# Designing a nanobody against a putative pyridoxamine 5'-phosphate oxidase domain

The target is Pyridoxamine 5'-phosphate oxidase putative domain-containing protein.

Target sequence: MISDQVYNVLTNGVGHIGCASSSLKPFHADALGICCDQARGTIVCCLNKETNKLFIENLEIGSRVSLFVGVISHEAYNLKGAVTDLRDVTNDEIQVCDDLRNKMYSFYDELGIPKNLADRYWLKPTDLAVVFSVDKVFVQTPGPDAGKEI

Starting nanobody, numbered sequentially rather than by an antibody scheme: QLQLVESGGGLVQAGGSLRLSCTASGFSLVMGWFRQGPGKEREFVASIGYDGGTIYYADSVKGRFTISRDNAKNTLYLQMNSLKSEDTAVYYCAAELFGSIALAYLEFAYDYWGKGTRVTVSS

The predicted pose of the binder on its target:
Amino acid sequence: MISDQVYNVLTNGVGHIGCASSSLKPFHADALGICCDQARGTIVCCLNKETNKLFIENLEIGSRVSLFVGVISHEAYNLKGAVTDLRDVTNDEIQVCDDLRNKMYSFYDELGIPKNLADRYWLKPTDLAVVFSVDKVFVQTPGPDAGKEI
Amino acid sequence: QLQLVESGGGLVQAGGSLRLSCTASGFSLVMGWFRQGPGKEREFVASIGYDGGTIYYADSVKGRFTISRDNAKNTLYLQMNSLKSEDTAVYYCAAELFGSIALAYLEFAYDYWGKGTRVTVSS
């Protein structure tokens, strides 16, 4: 079960997902959006295949993953679990990614950051869903509680 | 693409001060300093967001080091005061174009790294 506080960060934050290969070599990918079934504790991490080839090539059903997600200003969590599915994204999942990108563009606009710079990072096809079941959540917000399991 | 060049390292006596600079070739939302001492893993030192006000320090340097940035010059600074022998390390500048400051103490949150500048604190 995912708390409302963690759910809010998943919905509004920037995500980075990591795994280790069978040779224990680390691989990472930037998420374009995150969908969460809060009651079931299921996360869908949405990626662009082309920019994350190495991560994807080293990922399979059952792989252990860590999703680090943080809102730009402050709050962050690390969600750990095992991959249960690797599939094409749904239209609803694409919409979640589009909504996040629009929120981030509004924030960048307030800071005076040019849209064309943000486009280089955010404007990528959303094509792969990495689905995992969360079994542990840790605080990653910098401070005295960093690393604490919740 | 983004290039980071550190400067300001050197030899300094314990109790002394040193100021590091890092010039970036372009924009970044999050910048940080990391260091790697002899025989140790690289560790977080400090991070700063684009607004200049969202700042985090490792406990080992809090109160002695001050991070700052000048967005007009794309330059990051680290003022190091009350230096100790355990501060001896190669100091690395790191940047992330569109990352979260809340993840900025984690090495993997940064795509861009400088080559480092060496700081040696003699007793």

All structures and binding outcomes here are computed predictions, not measurements.

## 1. Leu103Trp and Phe108Tyr

Is the Leu103Trp/Phe108Tyr variant predicted to be a poorer binder than the starting design, our first template? Yes, far poorer.

In the template, binder Leu103 rests on the target's strand residues Phe68, Val69 and Ala76, while binder Phe108 meets target His16, His28 and Phe68. The variant cannot be placed reliably on the target. Larger side chains may crowd this surface, though either substitution could be responsible.

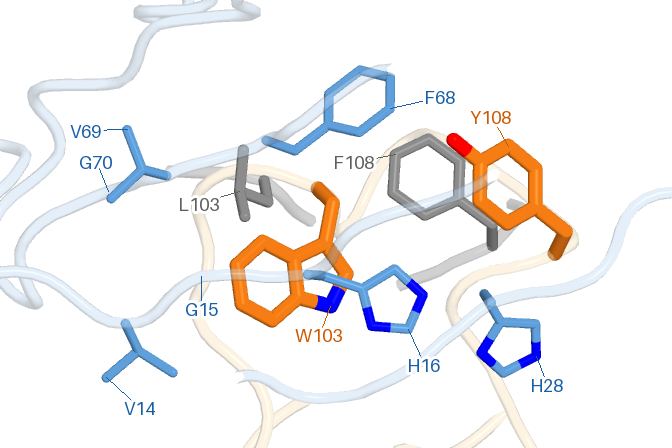
Leu103Trp and Phe108Tyr, with old side chains in gray, new ones in orange, and target residues including His16, His28 and Phe68 in blue. Dashes in these pictures mark polar contacts in a single prediction; the text follows the consensus of the predictions, so the two can differ.

## 2. Glu96Arg and Ala109Leu

Does the Glu96Arg/Ala109Leu variant outperform the template in predicted binding? Yes, by a wide margin, and it becomes the template.

Binder Glu96 only grazes target Tyr121, whereas arginine forms a salt bridge with target Asp30. Binder Ala109 has no stable partner, but the longer leucine reaches target His16. Elsewhere, binder Asp111 no longer sits near the like-charged Asp30, and new packing appears on target Val14, His74 and Leu111. Better charge matching and added packing may both contribute.

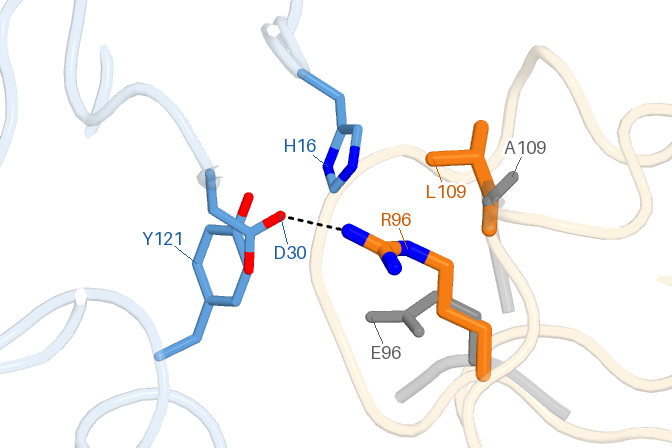
Glu96Arg and Ala109Leu with target His16, Asp30 and Tyr121.

## 3. Ser100Tyr and Leu106Asn

Does pairing Ser100Tyr with Leu106Asn help, hurt or make no difference? It hurts predicted binding, so the template stays.

Tyrosine keeps the serine's contact with target Val14 and adds Gly70. Asparagine, like the leucine, touches target Phe68, and it adds a hydrogen bond to target Gln140. However, binder Leu103 loses target Val69, and binder Phe108 loses Phe68. The new contacts apparently fail to repay the lost hydrophobic packing.

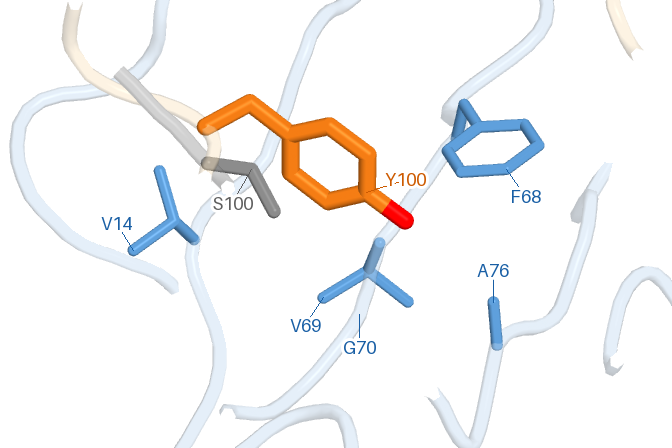
Ser100Tyr with target Val14, Phe68, Val69 and Gly70.

## 4. Phe98Leu and Leu109Gly

Is the Phe98Leu/Leu109Gly variant expected to bind more poorly than the template? Yes, much more poorly, and it is dropped.

Binder Phe98 lies among target Tyr108, Ile113, Leu117, Ala118 and Tyr121, a largely helical, hydrophobic patch, and binder Leu109 covers target His16. No dependable binding arrangement emerges for the variant. Glycine removes a packing side chain and may loosen the loop, but its effect cannot be separated from that of Phe98Leu.

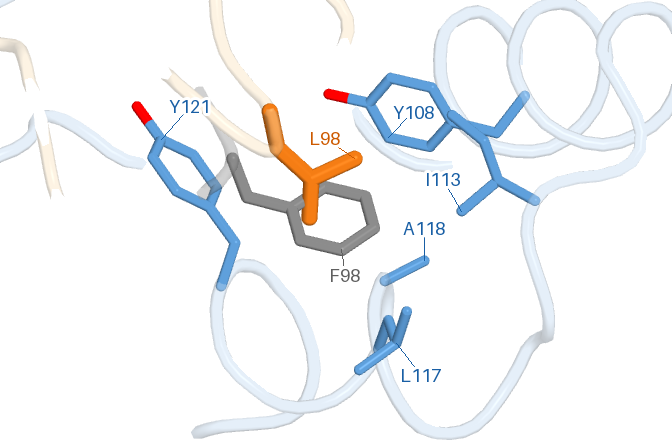
Phe98Leu with target Tyr108, Ile113, Leu117, Ala118 and Tyr121.

## 5. Phe98Leu and Ser100Pro

Does the Phe98Leu/Ser100Pro variant outperform the template? No, it is predicted to underperform badly and is set aside.

Binder Leu98 keeps target Leu117, Ala118 and Tyr121 but loses Tyr108 and Ile113. Proline retains target Val14 and adds Tyr121, while other binder residues lose their hold on target Ile72, Leu111 and Ile113. Leucine may fit the patch poorly, or proline may restrict the backbone unfavorably.

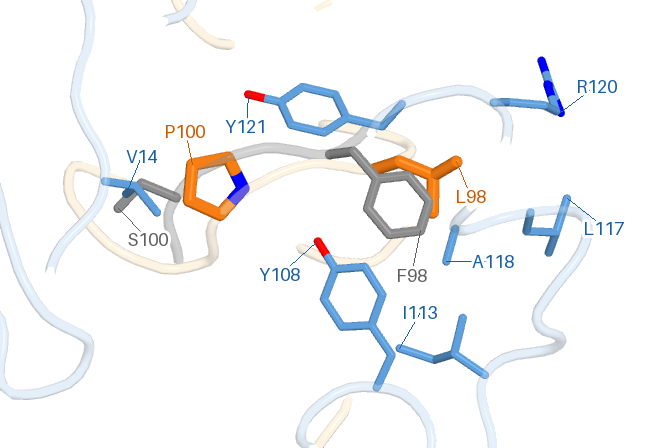
Phe98Leu and Ser100Pro with target Val14, Tyr108, Ile113 and Tyr121.

## 6. Tyr56Asp and Phe108Glu

How does Tyr56Asp with Phe108Glu rate: helpful, harmful or neutral? Very harmful to predicted binding, so neither is kept.

In the template, binder Tyr56 lies against target Pro142 and binder Phe108 against target Phe68. With both rings replaced by carboxylates, the variant finds no convincing position. A likely reason is the cost of pulling charged groups out of water onto nonpolar surfaces.

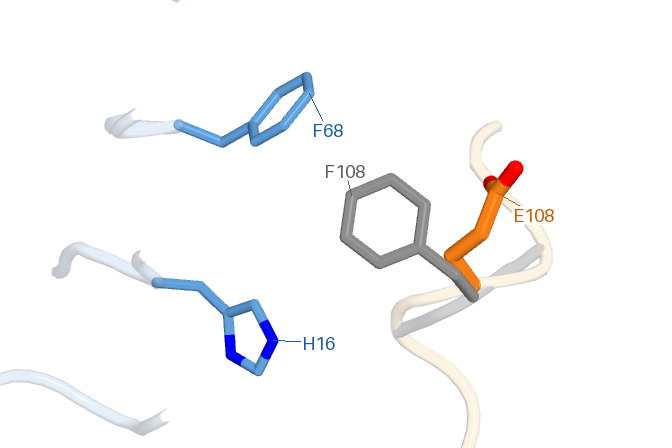
Phe108Glu, laid onto the template's pose, with target His16 and Phe68.

## 7. Tyr56Asn and Phe98Ile

Is the Tyr56Asn/Phe98Ile variant a poorer binder than the template? No, it is predicted to be better, and both substitutions carry forward.

Binder Asn56 only brushes target His74 and Pro142, giving up the tyrosine's packing. Binder Ile98 holds target Tyr108, Ala118 and Tyr121 but releases Ile113 and Leu117, while neighboring binder Leu97 gains target Arg120. With so much packing lost, the contacts do not readily explain the gain. They do suggest that position 98 can manage without an aromatic ring.

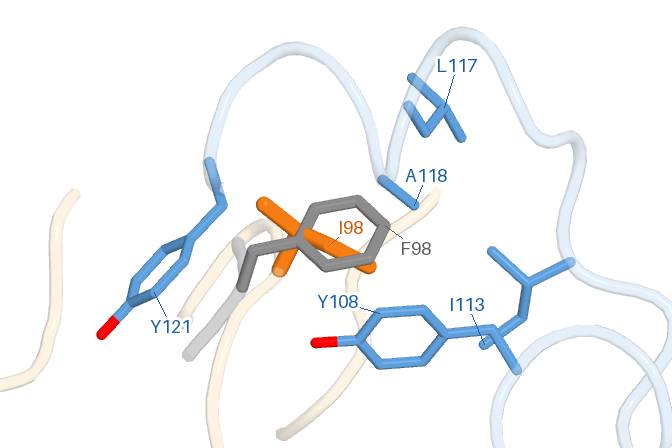
Phe98Ile with target Tyr108, Ile113, Leu117, Ala118 and Tyr121.

## 8. Asp51Met and Tyr105Asn

Does the Asp51Met/Tyr105Asn variant beat the template at modelled binding? No, they perform alike, and the template stays.

Methionine settles against target Leu111, which the aspartate hardly reaches. Binder Asn105 preserves the tyrosine's hydrogen bonds to the backbone and side chain of target Gln140, but not its packing against Gln140 and Pro142. Binder Asn56 also engages target His74 and Pro142. The gains and losses may simply cancel.

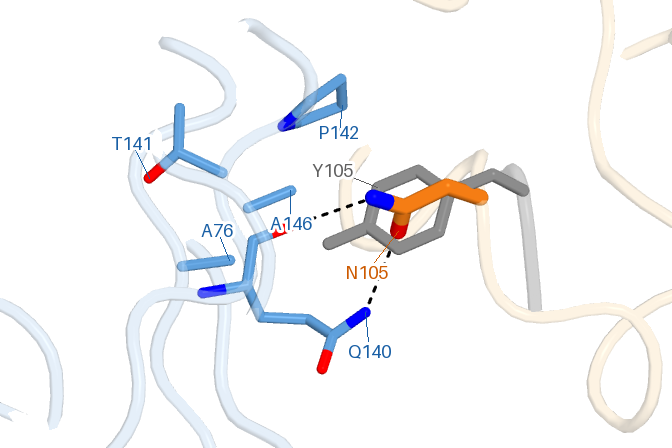
Tyr105Asn with target Gln140, Thr141 and Pro142.

## 9. Phe27Leu and Phe108Glu

Do Phe27Leu and Phe108Glu together help, hurt or change nothing? They hurt predicted binding greatly and are discarded.

Binder Phe27 covers target Ile113 and Leu117, whereas leucine merely skims Leu117. Binder Phe108 spans target His16, His28 and Phe68 in this template, and glutamate keeps only His28. Binder Tyr105 also loses a hydrogen bond to target Gln140. Glutamate again seems ill suited to position 108, although it is never tested alone.

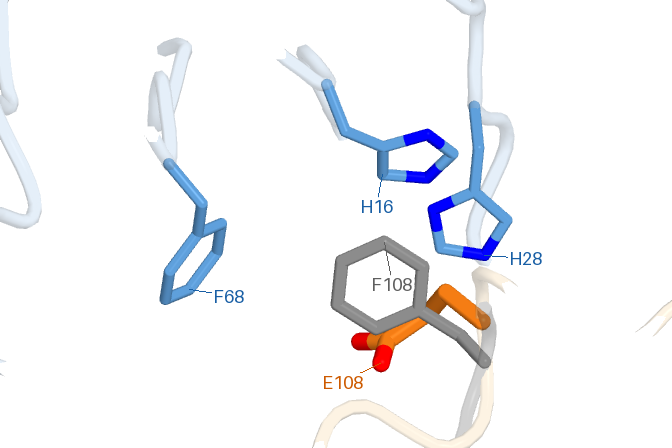
Phe108Glu with target His16, His28 and Phe68.

## 10. Phe27His and Ala102Trp

Is the Phe27His/Ala102Trp variant a poorer predicted binder than the template? Yes, far poorer, and the template stands.

Histidine leaves target Ile113 and Leu117 for Pro114. Where binder Ala102 touches only target Gly70, tryptophan also reaches Val14, Val71, Ile72 and His74, and hydrogen bonds to the Gly70 backbone. More contact is no guarantee of improvement: the bulky ring may strain the fit, or the more polar histidine may sacrifice valuable hydrophobic packing.

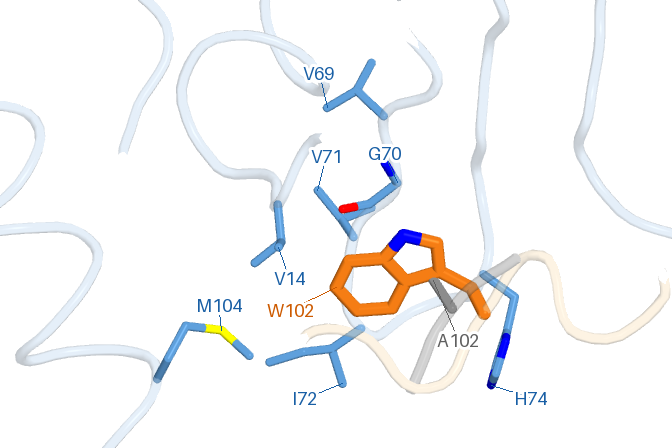
Ala102Trp with target Val14, Gly70, Val71, Ile72 and His74.

## 11. Ser100Pro and Tyr105Gly

Does the Ser100Pro/Tyr105Gly variant outperform the template? No, its computed binding falls far short, and it is dropped.

Proline again adds target Tyr121 to the Val14 contact. Glycine forfeits the tyrosine's hydrogen bonds to target Gln140 along with its packing on Gln140 and Pro142, and binder Leu97 loses target Arg120. The tolerated Asn105 variant keeps those hydrogen bonds, which hints that they matter, though proline could also explain the decline.

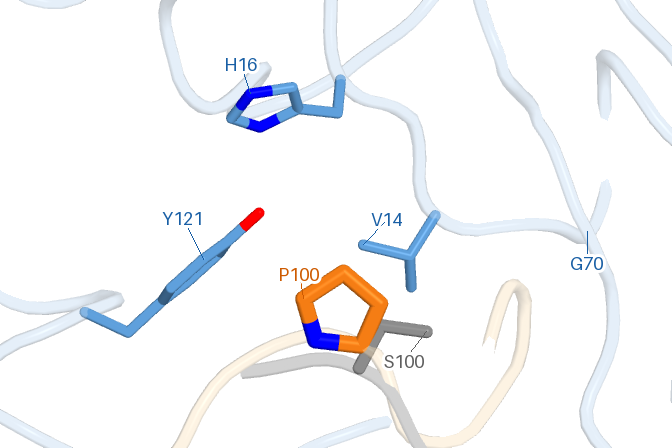
Ser100Pro with target Val14, His16, Gly70 and Tyr121.

## 12. Asn56Tyr and Ala104Gly

Is Asn56Tyr with Ala104Gly helpful, harmful or neutral? It helps predicted binding, and this variant becomes the template.

The restored tyrosine lies against target His74 and Pro142, which asparagine scarcely touches. Neither alanine nor glycine at binder position 104 makes a lasting contact, but glycine may let the loop resettle: binder Ile101 gains target Ile72, and binder Leu103 trades target Ala76 for Gly70. Either substitution could account for the improvement.

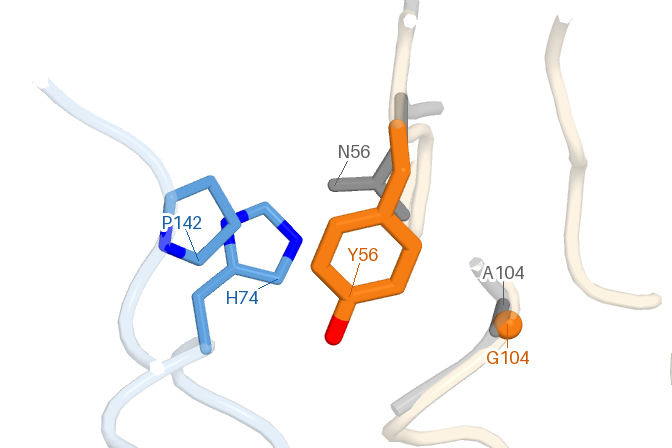
Asn56Tyr and Ala104Gly with target His74 and Pro142.

## 13. Ser100Pro and Ile101Pro

Is the Ser100Pro/Ile101Pro variant expected to be a poorer binder than the template? Yes, by a large margin, so it is not kept.

Binder Pro100 keeps target Val14 and adds Tyr121 and Trp122, while binder Pro101 retains the isoleucine's partners, target Ile72 and Phe107. These contacts do not explain the decline. Consecutive prolines may impose an unfavorable backbone shape.

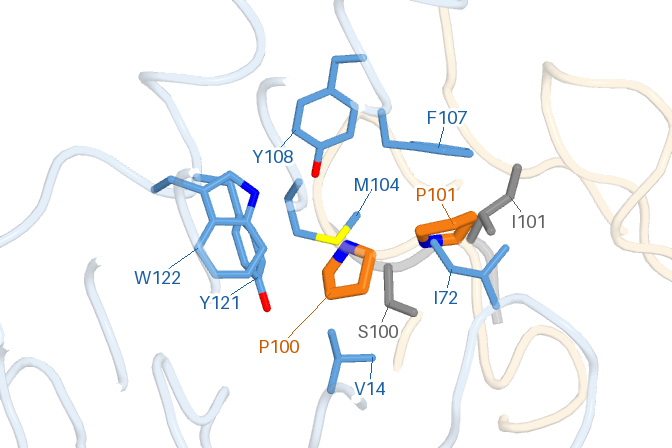
Ser100Pro and Ile101Pro with target Val14, Ile72, Phe107, Tyr121 and Trp122.

## 14. Ile101Arg and Leu103Ile

Does the Ile101Arg/Leu103Ile variant outdo the template in predicted binding? No, it does far worse and is set aside.

Arginine keeps target Phe107 but loses Ile72, bringing a charge to a hydrophobic site. Binder Ile103 keeps target Phe68 but loses Val69 and Gly70, perhaps because isoleucine branches closer to the backbone than leucine. Binder Tyr56 also loses target His74. Both polarity and shape may be at fault.

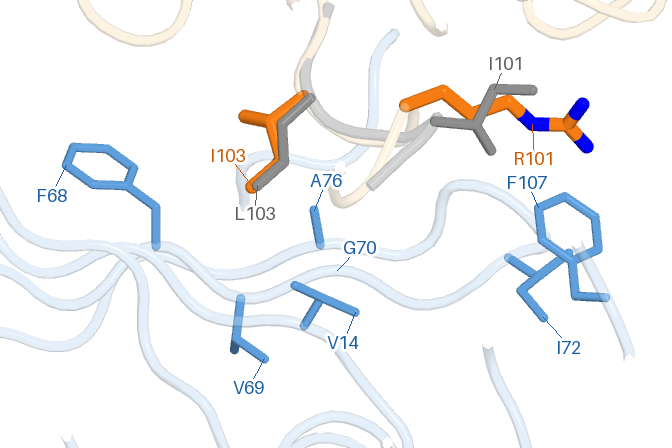
Ile101Arg and Leu103Ile with target Phe68, Val69, Gly70, Ile72 and Phe107.

## 15. Arg96Asp and Leu109Ala

Do Arg96Asp and Leu109Ala help, hurt or leave things level? They hurt modelled binding severely, and the template stays.

Alanine hardly reaches target His16, which the leucine covers. Binder Arg96 has no persistent contact in this template, nor does the aspartate, so a broken salt bridge is not the explanation, though longer-range repulsion from target Asp30 is possible. The binder also shifts, separating its Phe27 from target Leu117 and its Tyr56 from target His74.

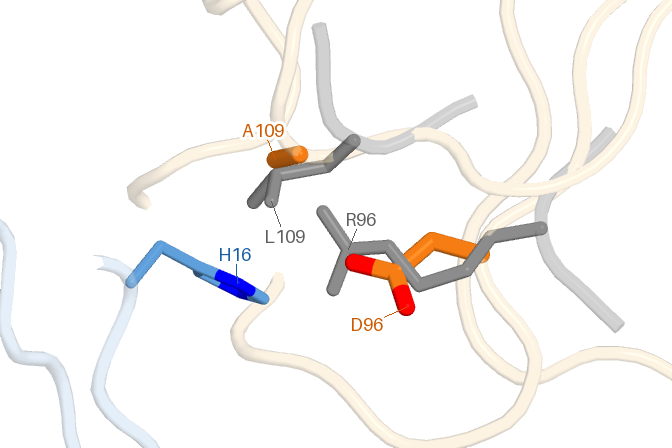
Arg96Asp and Leu109Ala with target His16.

## The final design and what the target wants

The best design is variant 12, which carries Glu96Arg, Phe98Ile, Ala104Gly and Ala109Leu. It is predicted to bind far better than the start, with a confidently modelled interface.

Final sequence: QLQLVESGGGLVQAGGSLRLSCTASGFSLVMGWFRQGPGKEREFVASIGYDGGTIYYADSVKGRFTISRDNAKNTLYLQMNSLKSEDTAVYYCAARLIGSIALGYLEFLYDYWGKGTRVTVSS

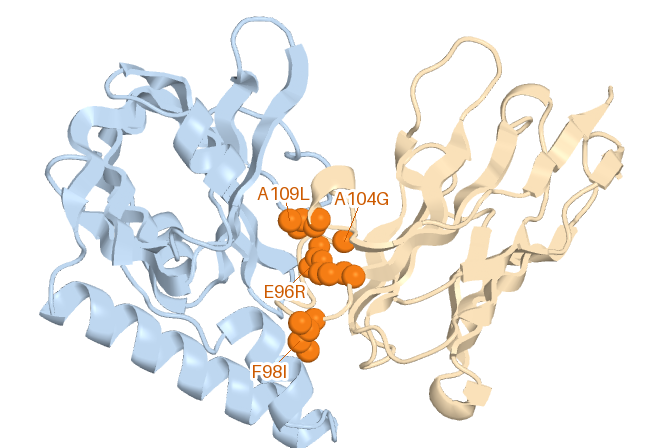
The final complex, with the target in pale blue, the binder in pale orange and side chains that differ from the start as orange spheres.

Because substitutions come in pairs, preferences at single positions are inferences. The predictions favor a largely hydrophobic binder loop spanning two surfaces. On the target's strands, binder Leu103, Leu106 and Phe108 gather around target Phe68, and binder Phe108 and Leu109 cover target His16. On the helical side, binder Ile98 fits against target Tyr108, Leu117, Ala118 and Tyr121, and binder Ile101 meets target Ile72 and Phe107. From outside that loop, binder Phe27 covers target Ile113 and Leu117.

Around this core, the predictions favor binder Tyr56 against target His74 and Pro142, and a side chain at binder position 105 that can hydrogen bond to target Gln140. They also favor small residues at binder positions 100, 102 and 104, and arginine over an acidic residue at 96. In the binder, they disfavor charge at 101 or 108, proline at 100, tryptophan at 102 or 103, and shortening Leu109.